# Reshaping a minibinder against a DUF3617 family protein

The surface this binder covers, on a DUF3617 family protein from Pseudoduganella, is made of strands and loops, with exposed hydrophobic side chains among polar and charged ones. The 76-residue minibinder meets it with two helices. All structures and outcomes here are model predictions, untested by experiment.

Target: MKQLAALLALLWASAASAATPLTDRLAYEGAQNSVVMAGKPTLPVPPSEQLTALRQRRQCSAGGPAAHWAIIDSTLYLTHFTDCGSTVPLGAVYEGVTAPLVATWISGELQTGRGAVICFTVEKGAVSDTMVTFTVDRGIVTDVEERDNSGNCPER

Starting binder: GRTLKELFPGYYEELEEYMPQLVKLFKDEDDIRKKIDDFIEQLGEKAGDKLPELEENKEQYKKDLFEKFLPLWQAQ

Structure prediction before any mutation:
């Protein structure tokens, strides 16, 4: 416990002892849940000076704003950010952007939960009874796989 | 001192979002307390520079969380 927490804190020392970042969120078929890509809690987003400034302010200790994504008609979009529970629209981060961005820079496997929440941890947030894996090629979902996740709560 | 929400706003907001669903998992009051203890301990592992303030106020934070969960759990 203490040794693991100290190691994690040391690994983040270059980020000024920042707490673990919040996970990104994915909206899919009328539900929203945490989403990860290749086990990482945040997906890559285009850089901007405004985004860098938000991350540096660290108004919340969670390491900056969380990105929100949506899959609609097999297309992955970046829709907005949240920071300290407040919505940050894309236009505040990317000049001139007034609509969700098709996530053409994203290729890989995305994983999200679906169904009933079966546990909650600080590291992973809410864990659902179903795991959905999306295969994405330059923002286009080419495969969707659902797996039973019941009884799969991590130890903490 | 700061409230738990003020000290760990991201983690608190995520927990608060799922409270109505999480109460469905509790077996009894002891289970509520155990889950709260585990959550506070996990926050301690991620607290970094906030650890002294968390440790100073953790019994109050546990009490505050219990007072939020208990009535939700009882109402179902």
């Amino acid at each position: 416990m203490k040794q693991l927490a100290a190691l994690l804190a040391l690994l983040w020392a270059s980020a000024a002892s920042a707490a673990t970042p919040l996970t990104d969120r994915l909206a899919y078929e009328g539900a929203q849940n945490s989403v990860v890509m290749a086990g990482k809690p945040t997906l890559p987003v285009p850089p901007s000076e405004q985004l860098t400034a938000l991350r540096q302010r660290r108004q919340c200790s969670a390491g900056g704003p969380a990105a929100h994504w949506a899959i609609i008609d097999s297309t992955l979009y970046l829709t907005h950010f949240t920071d300290c529970g407040s919505t940050v629209p894309l236009g505040a981060v990317y000049e001139g952007v007034t609509a969700p961005l098709v996530a053409t820079w994203i290729s890989g496997e995305l994983q999200t939960g679906r169904g009933a929440v079966i546990c909650f941890t600080v590291e992973k947030g809410a864990v659902s009874d179903t795991m959905v894996t999306f295969t994405v090629d330059r923002g286009i979902v080419t495969d969707v796989e659902e797996r039973d996740n019941s009884g799969n709560c991590p130890e903490r | 001192g700061r409230t738990l929400k003020e000290l760990f706003p991201g983690y608190y907001e995520e927990l608060e979002e799922y409270m109505p669903q999480l109460v469905k998992l509790f077996k009894d009051e002891d289970d509520i307390r155990k889950k709260i203890d585990d959550f506070i301990e996990q926050l301690g592992e991620k607290a970094g520079d906030k650890l002294p303030e968390l440790e100073e106020n953790k019994e109050q934070y546990k009490k505050d969380l219990f007072e939020k969960f208990l009535p939700l759990w009882q109402a179902q």

At the outset, the binder's first helix runs past target Cys60, Arg25, Asn33 and the stretch from Val117 to Ala126. Its second helix meets target Phe120 through Val122, along with Arg156. Each variant is built on the working design, the best so far, and compared with it.

## Glutamate 41 to arginine

The glutamate 41 to arginine variant seems, in the prediction, to bind about as strongly as the working design, which stays unchanged. The pose shifts, but neither side chain at this second-helix position holds a steady target contact, which probably explains why reversing the charge matters so little.

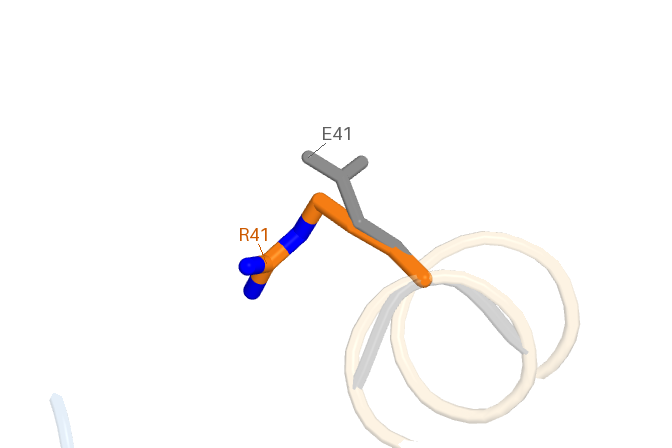
Glutamate 41 to arginine, with the old binder laid onto the new pose; old side chains are gray, new ones orange and target residues blue, though none is near enough to draw here. In every panel, a dashed line is a polar contact in that particular model; the text goes by what most predictions agree on, which may be fewer bonds.

## Leucine 25 to asparagine

Changing leucine 25 to asparagine, in the first helix, is predicted to loosen binding. Leucine rests against target Ile118, whereas asparagine hydrogen-bonds to the backbone of target Val117. The binder shifts and its Leu22 gains contacts, but these apparently do not repay the lost hydrophobic packing. Leucine stays.

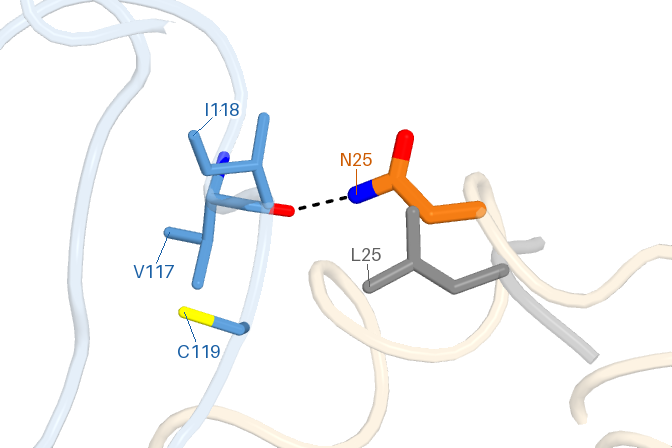
Leucine 25 to asparagine, beside target Val117, Ile118 and Cys119.

## Leucine 43 to glutamine and glutamate 45 to lysine

One would expect weaker binding from the variant combining leucine 43 to glutamine with glutamate 45 to lysine, so it is set aside. Glutamine only grazes target Val122, where leucine packs, and lysine gives up glutamate's salt bridge to target Arg156. As the pose shifts, binder Tyr11 gains contacts and Gln42 loses a hydrogen bond. Either substitution could be responsible.

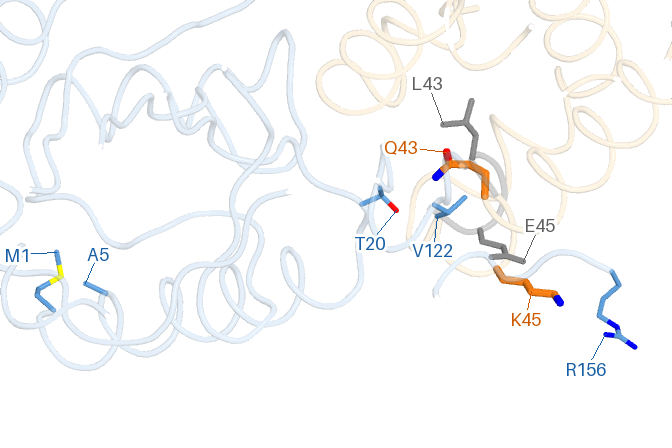
Leucine 43 to glutamine and glutamate 45 to lysine, with target residues including Val122 and Arg156.

## Leucine 22 to phenylalanine

Carrying leucine 22 to phenylalanine, the binder forms a weaker predicted interaction, and the working design stands. Both side chains lie against target Phe120, but the larger ring seems to reseat the first helix. Binder Tyr11 and Tyr18 gain hydrogen bonds, while Pro9 leaves target Cys60 and Tyr18 leaves target Val117.

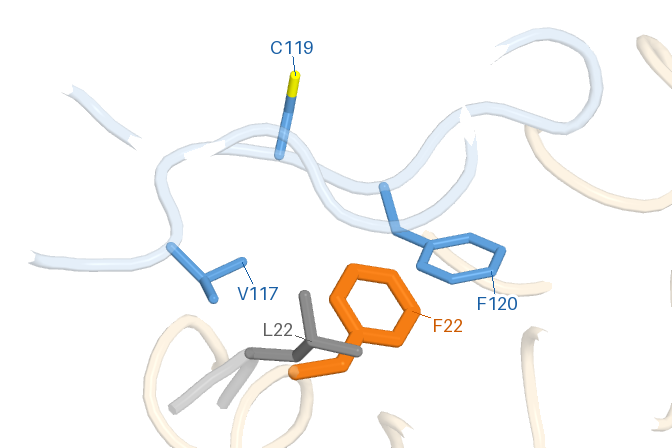
Leucine 22 to phenylalanine, near target Val117, Cys119 and Phe120.

## Glutamate 14 to asparagine and leucine 22 to isoleucine

The variant with glutamate 14 to asparagine and leucine 22 to isoleucine is predicted to bind more strongly, and becomes the working design. Both positions still touch target Phe120, although position 14 stops packing against target Arg25. In the shifted pose, binder Leu25 reaches target Cys119 and Tyr18 leaves target Val117. The helix may sit more comfortably, but neither substitution can be credited alone.

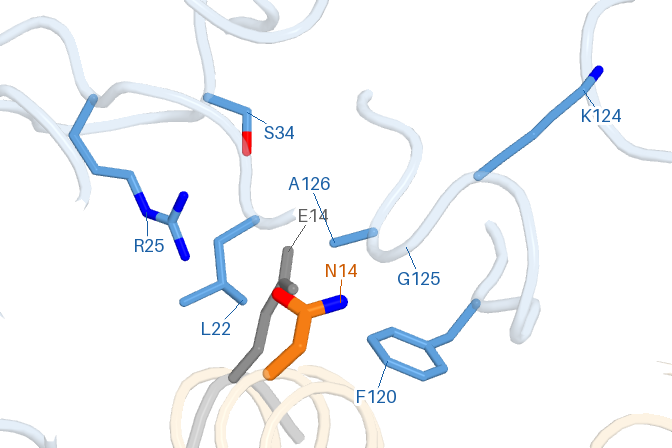
Glutamate 14 to asparagine, with target residues including Arg25 and Phe120.

## Tyrosine 11 to histidine

Introduced into this working design, tyrosine 11 to histidine loosens modelled binding and is dropped. Tyrosine now packs against target Thr20 and Val122 and hydrogen-bonds to Thr20. Histidine keeps the packing but bonds to the Val122 backbone instead, apparently a poorer arrangement.

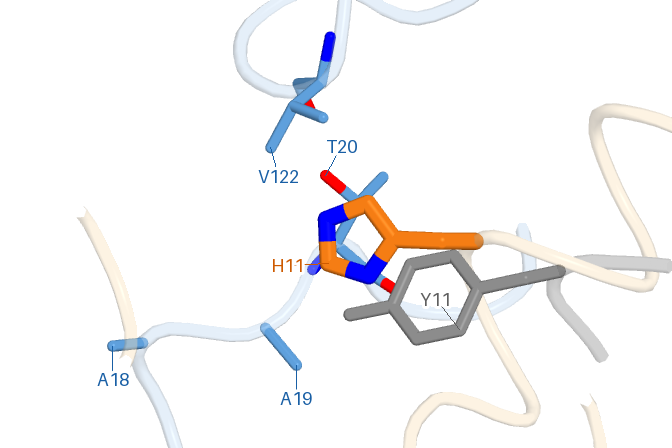
Tyrosine 11 to histidine, with target Ala18, Ala19, Thr20 and Val122.

## Tyrosine 11 to valine

With tyrosine 11 to valine, one would expect a looser hold on the target. Valine touches target Thr20 but cannot hydrogen-bond through its side chain and misses Val122; binder Pro9 also loses target Cys60. Both replacements suggest that tyrosine's reach and hydroxyl suit this gap between loops, and it stays.

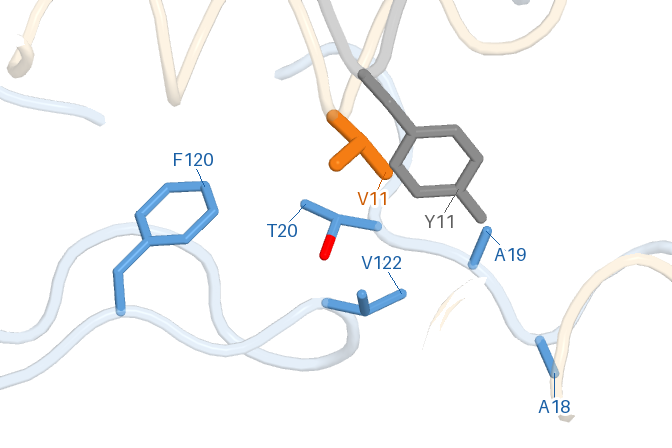
Tyrosine 11 to valine, with target residues including Thr20, Phe120 and Val122.

## Tyrosine 18 to asparagine

With tyrosine 18 to asparagine, the computed interaction is far weaker, so tyrosine is retained. It hydrogen-bonds to target Asn33 while packing against Phe120 and Ala126. Asparagine keeps only the Ala126 contact, and binder Asn14 also comes off target Phe120. Despite small gains elsewhere, a short amide seems unable to span these strands.

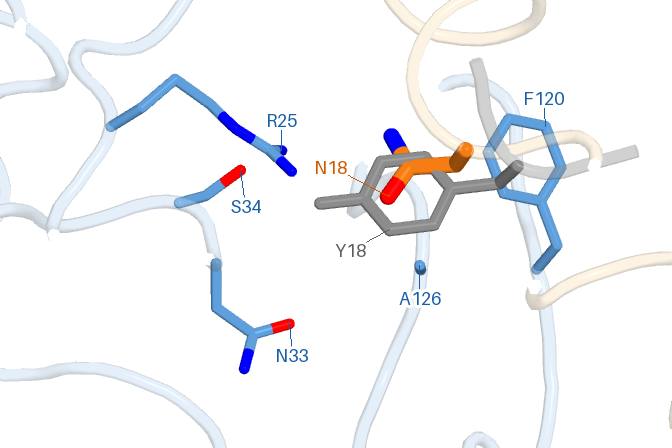
Tyrosine 18 to asparagine, with target residues including Asn33, Phe120 and Ala126.

## Glutamate 13 to aspartate

The glutamate 13 to aspartate variant appears to match the working design in predicted binding, and is not adopted. In the current pose, glutamate only brushes target Leu22, Cys60 and Cys84. Aspartate packs against that leucine, but exchanging one carboxylate for another probably offers these nonpolar neighbors little.

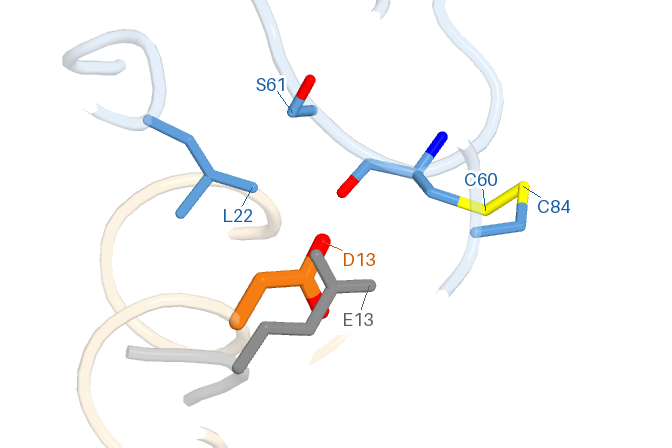
Glutamate 13 to aspartate, near target Leu22, Cys60, Ser61 and Cys84.

## Tyrosine 18 to lysine and lysine 46 to aspartate

Together, tyrosine 18 to lysine and lysine 46 to aspartate greatly loosen predicted binding and are discarded. The variant cannot be placed reliably, so its contacts are unknown. Losing the tyrosine's ring and hydroxyl is a plausible cause, given the asparagine result, though an acid at 46 might also repel nearby target Glu123, which lysine skims.

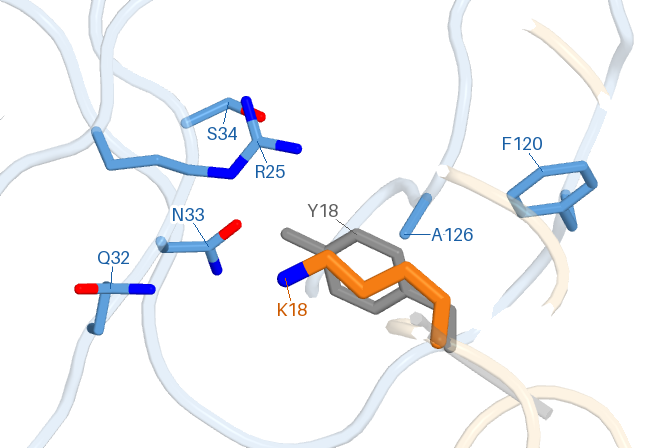
Tyrosine 18 to lysine, laid onto the earlier pose, with target residues including Asn33, Phe120 and Ala126.

## Glycine 10 to glutamate and glutamine 42 to glutamate

One would expect glycine 10 to glutamate with glutamine 42 to glutamate to bind more weakly, and neither is kept. Position 10 trades glancing contacts with target Leu22 and Cys60 for equally faint ones with Ala19 and Ala62. Position 42 keeps its hold on target Val122, adding Thr121 and a hydrogen bond to the Glu123 backbone. These contacts do not explain the decline, though the added negative charge may be unwelcome.

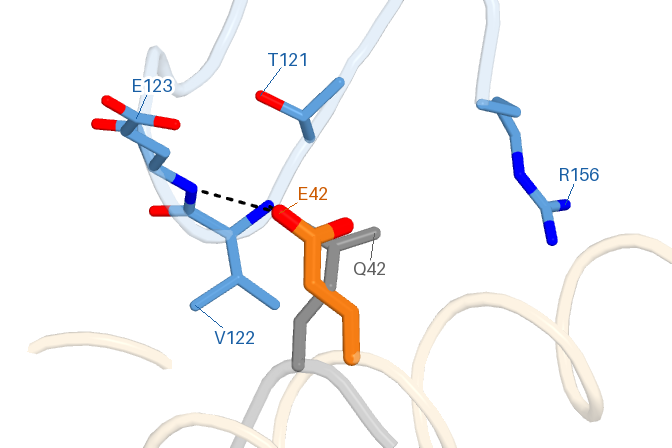
Glutamine 42 to glutamate, with target Thr121, Val122, Glu123 and Arg156.

## Aspartate 38 to tyrosine

Bearing aspartate 38 to tyrosine in its second helix, the binder makes a weaker modelled interaction, so aspartate remains. The ring packs against target Arg156, which aspartate hardly reaches. However, the pose shifts and binder Pro9 loses target Cys60, so the local gain may come at the other helix's expense.

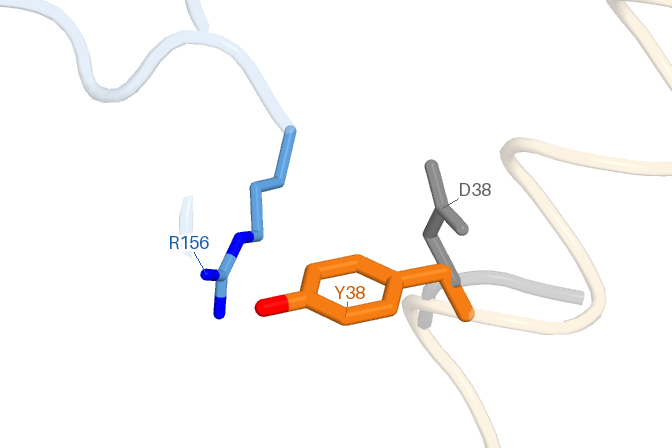
Aspartate 38 to tyrosine, beside target Arg156.

## Glutamate 13 to isoleucine

The glutamate 13 to isoleucine variant is computed to bind more strongly and becomes the working design. Isoleucine packs against target Leu22, Cys60 and Cys84, a nonpolar patch that likely suits it better than either acid. Binder Gly10 also gains a backbone-to-backbone hydrogen bond with target Cys60, Tyr18 bonds to target Ser34, and Gln42 meets target Thr121.

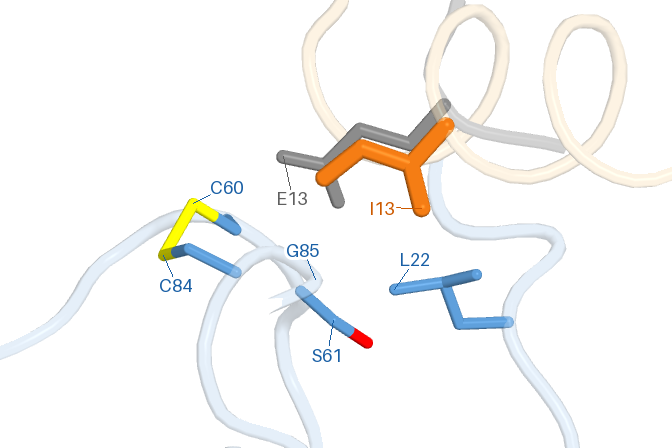
Glutamate 13 to isoleucine, with target residues including Leu22, Cys60 and Cys84.

## Leucine 25 to methionine

Built into the working design, leucine 25 to methionine weakens predicted binding and is not retained. Both residues pack against target Val117, Ile118 and Cys119, so the contacts offer no explanation. Perhaps the more flexible methionine costs more to hold still.

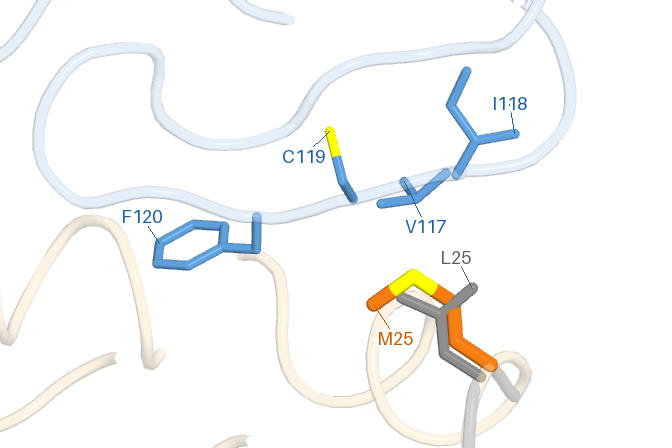
Leucine 25 to methionine, with target Val117, Ile118, Cys119 and Phe120.

## Lysine 46 to proline

One would expect lysine 46 to proline to bind far more weakly, and lysine stays. It now packs against target Val122 and forms a salt bridge with Glu123, whereas the proline variant has no dependable pose. Besides removing the charge, proline lacks a backbone amide hydrogen and may distort the second helix.

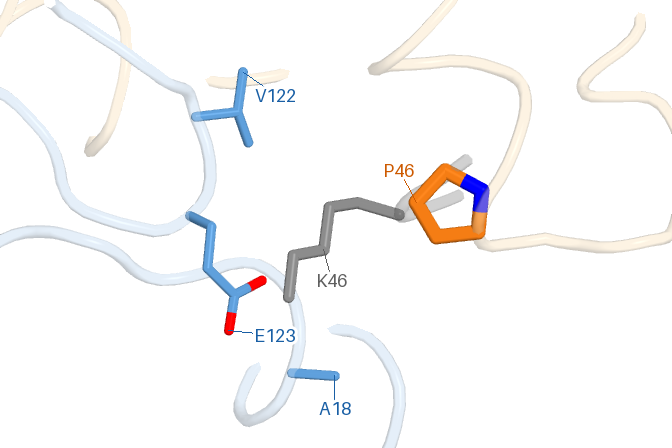
Lysine 46 to proline, laid onto the earlier pose, with target Ala18, Val122 and Glu123.

## Lysine 34 to arginine

Carrying lysine 34 to arginine, the binder forms a stronger predicted interaction, and this becomes the working design. Neither residue steadily touches the target, so the effect is probably indirect. One helical turn away, binder Asp38 gains a salt bridge to target Arg156, while Lys46 lets go of target Val122 and Glu123. That loss being tolerable suggests proline's harm at 46 comes from the backbone.

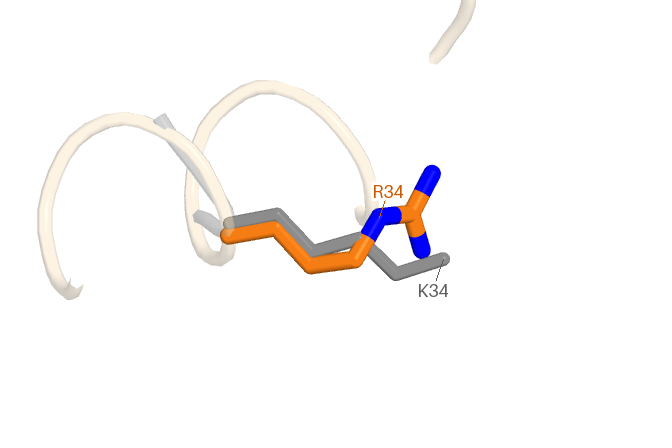
Lysine 34 to arginine, with no target residue near enough to draw.

## Isoleucine 13 to aspartate

The isoleucine 13 to aspartate variant is predicted to bind far more weakly, so isoleucine stays. Packing against target Leu22, Cys60 and Cys84 disappears, as does binder Gly10's hydrogen bond to Cys60. Aspartate likely looked harmless earlier because it replaced another acid; here it displaces a side chain suited to the patch.

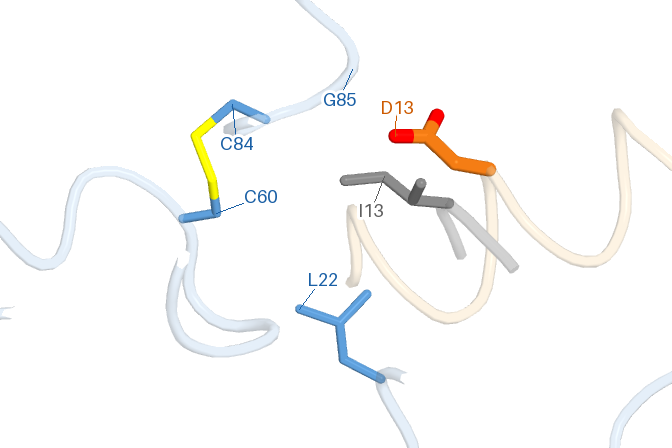
Isoleucine 13 to aspartate, near target Leu22, Cys60, Cys84 and Gly85.

## The resulting design

The best design carries glutamate 13 to isoleucine, glutamate 14 to asparagine, leucine 22 to isoleucine and lysine 34 to arginine. It is predicted to bind far better than the starting binder, with a confidently modelled interface.

Final binder: GRTLKELFPGYYINLEEYMPQIVKLFKDEDDIRRKIDDFIEQLGEKAGDKLPELEENKEQYKKDLFEKFLPLWQAQ

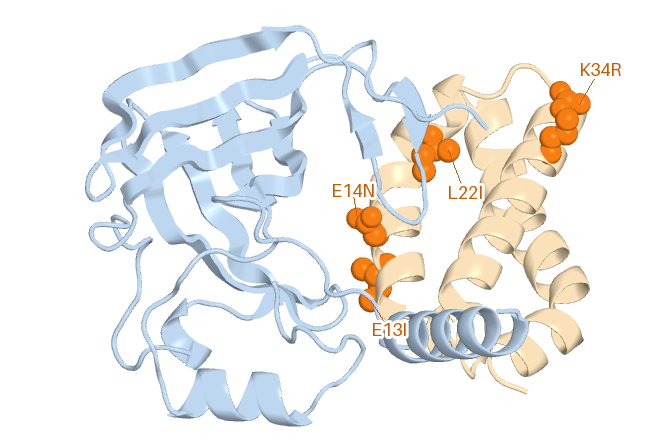
The final complex, with the target pale blue, the binder pale orange and side chains that differ from the start as orange spheres.

## What this target wants

Along the binder's first helix, the predictions favor a hydrophobic side chain at 13, such as isoleucine, against target Leu22, Cys60 and Cys84. They favor tyrosines at 11 and 18, which combine packing with hydrogen bonds, the first to target Thr20 and the second to Asn33 and Ser34. Leucine is preferred at 25, against target Val117 through Cys119. Asn14 and Ile22 are supported only as a pair; in the final model they meet target Arg25 and Phe120, respectively.

On the second helix, binder Phe39, Gln42 and Leu43 surround target Val122, though none is tested alone. Asp38 pairs with target Arg156, perhaps helped indirectly by binder Arg34.

The predictions argue against acids at 13, smaller replacements for either tyrosine, asparagine or methionine at 25, aromatic bulk at 22 or 38, and proline at 46. A new contact is not enough by itself: the favored side chains suit their patch while leaving the rest of the binder well seated.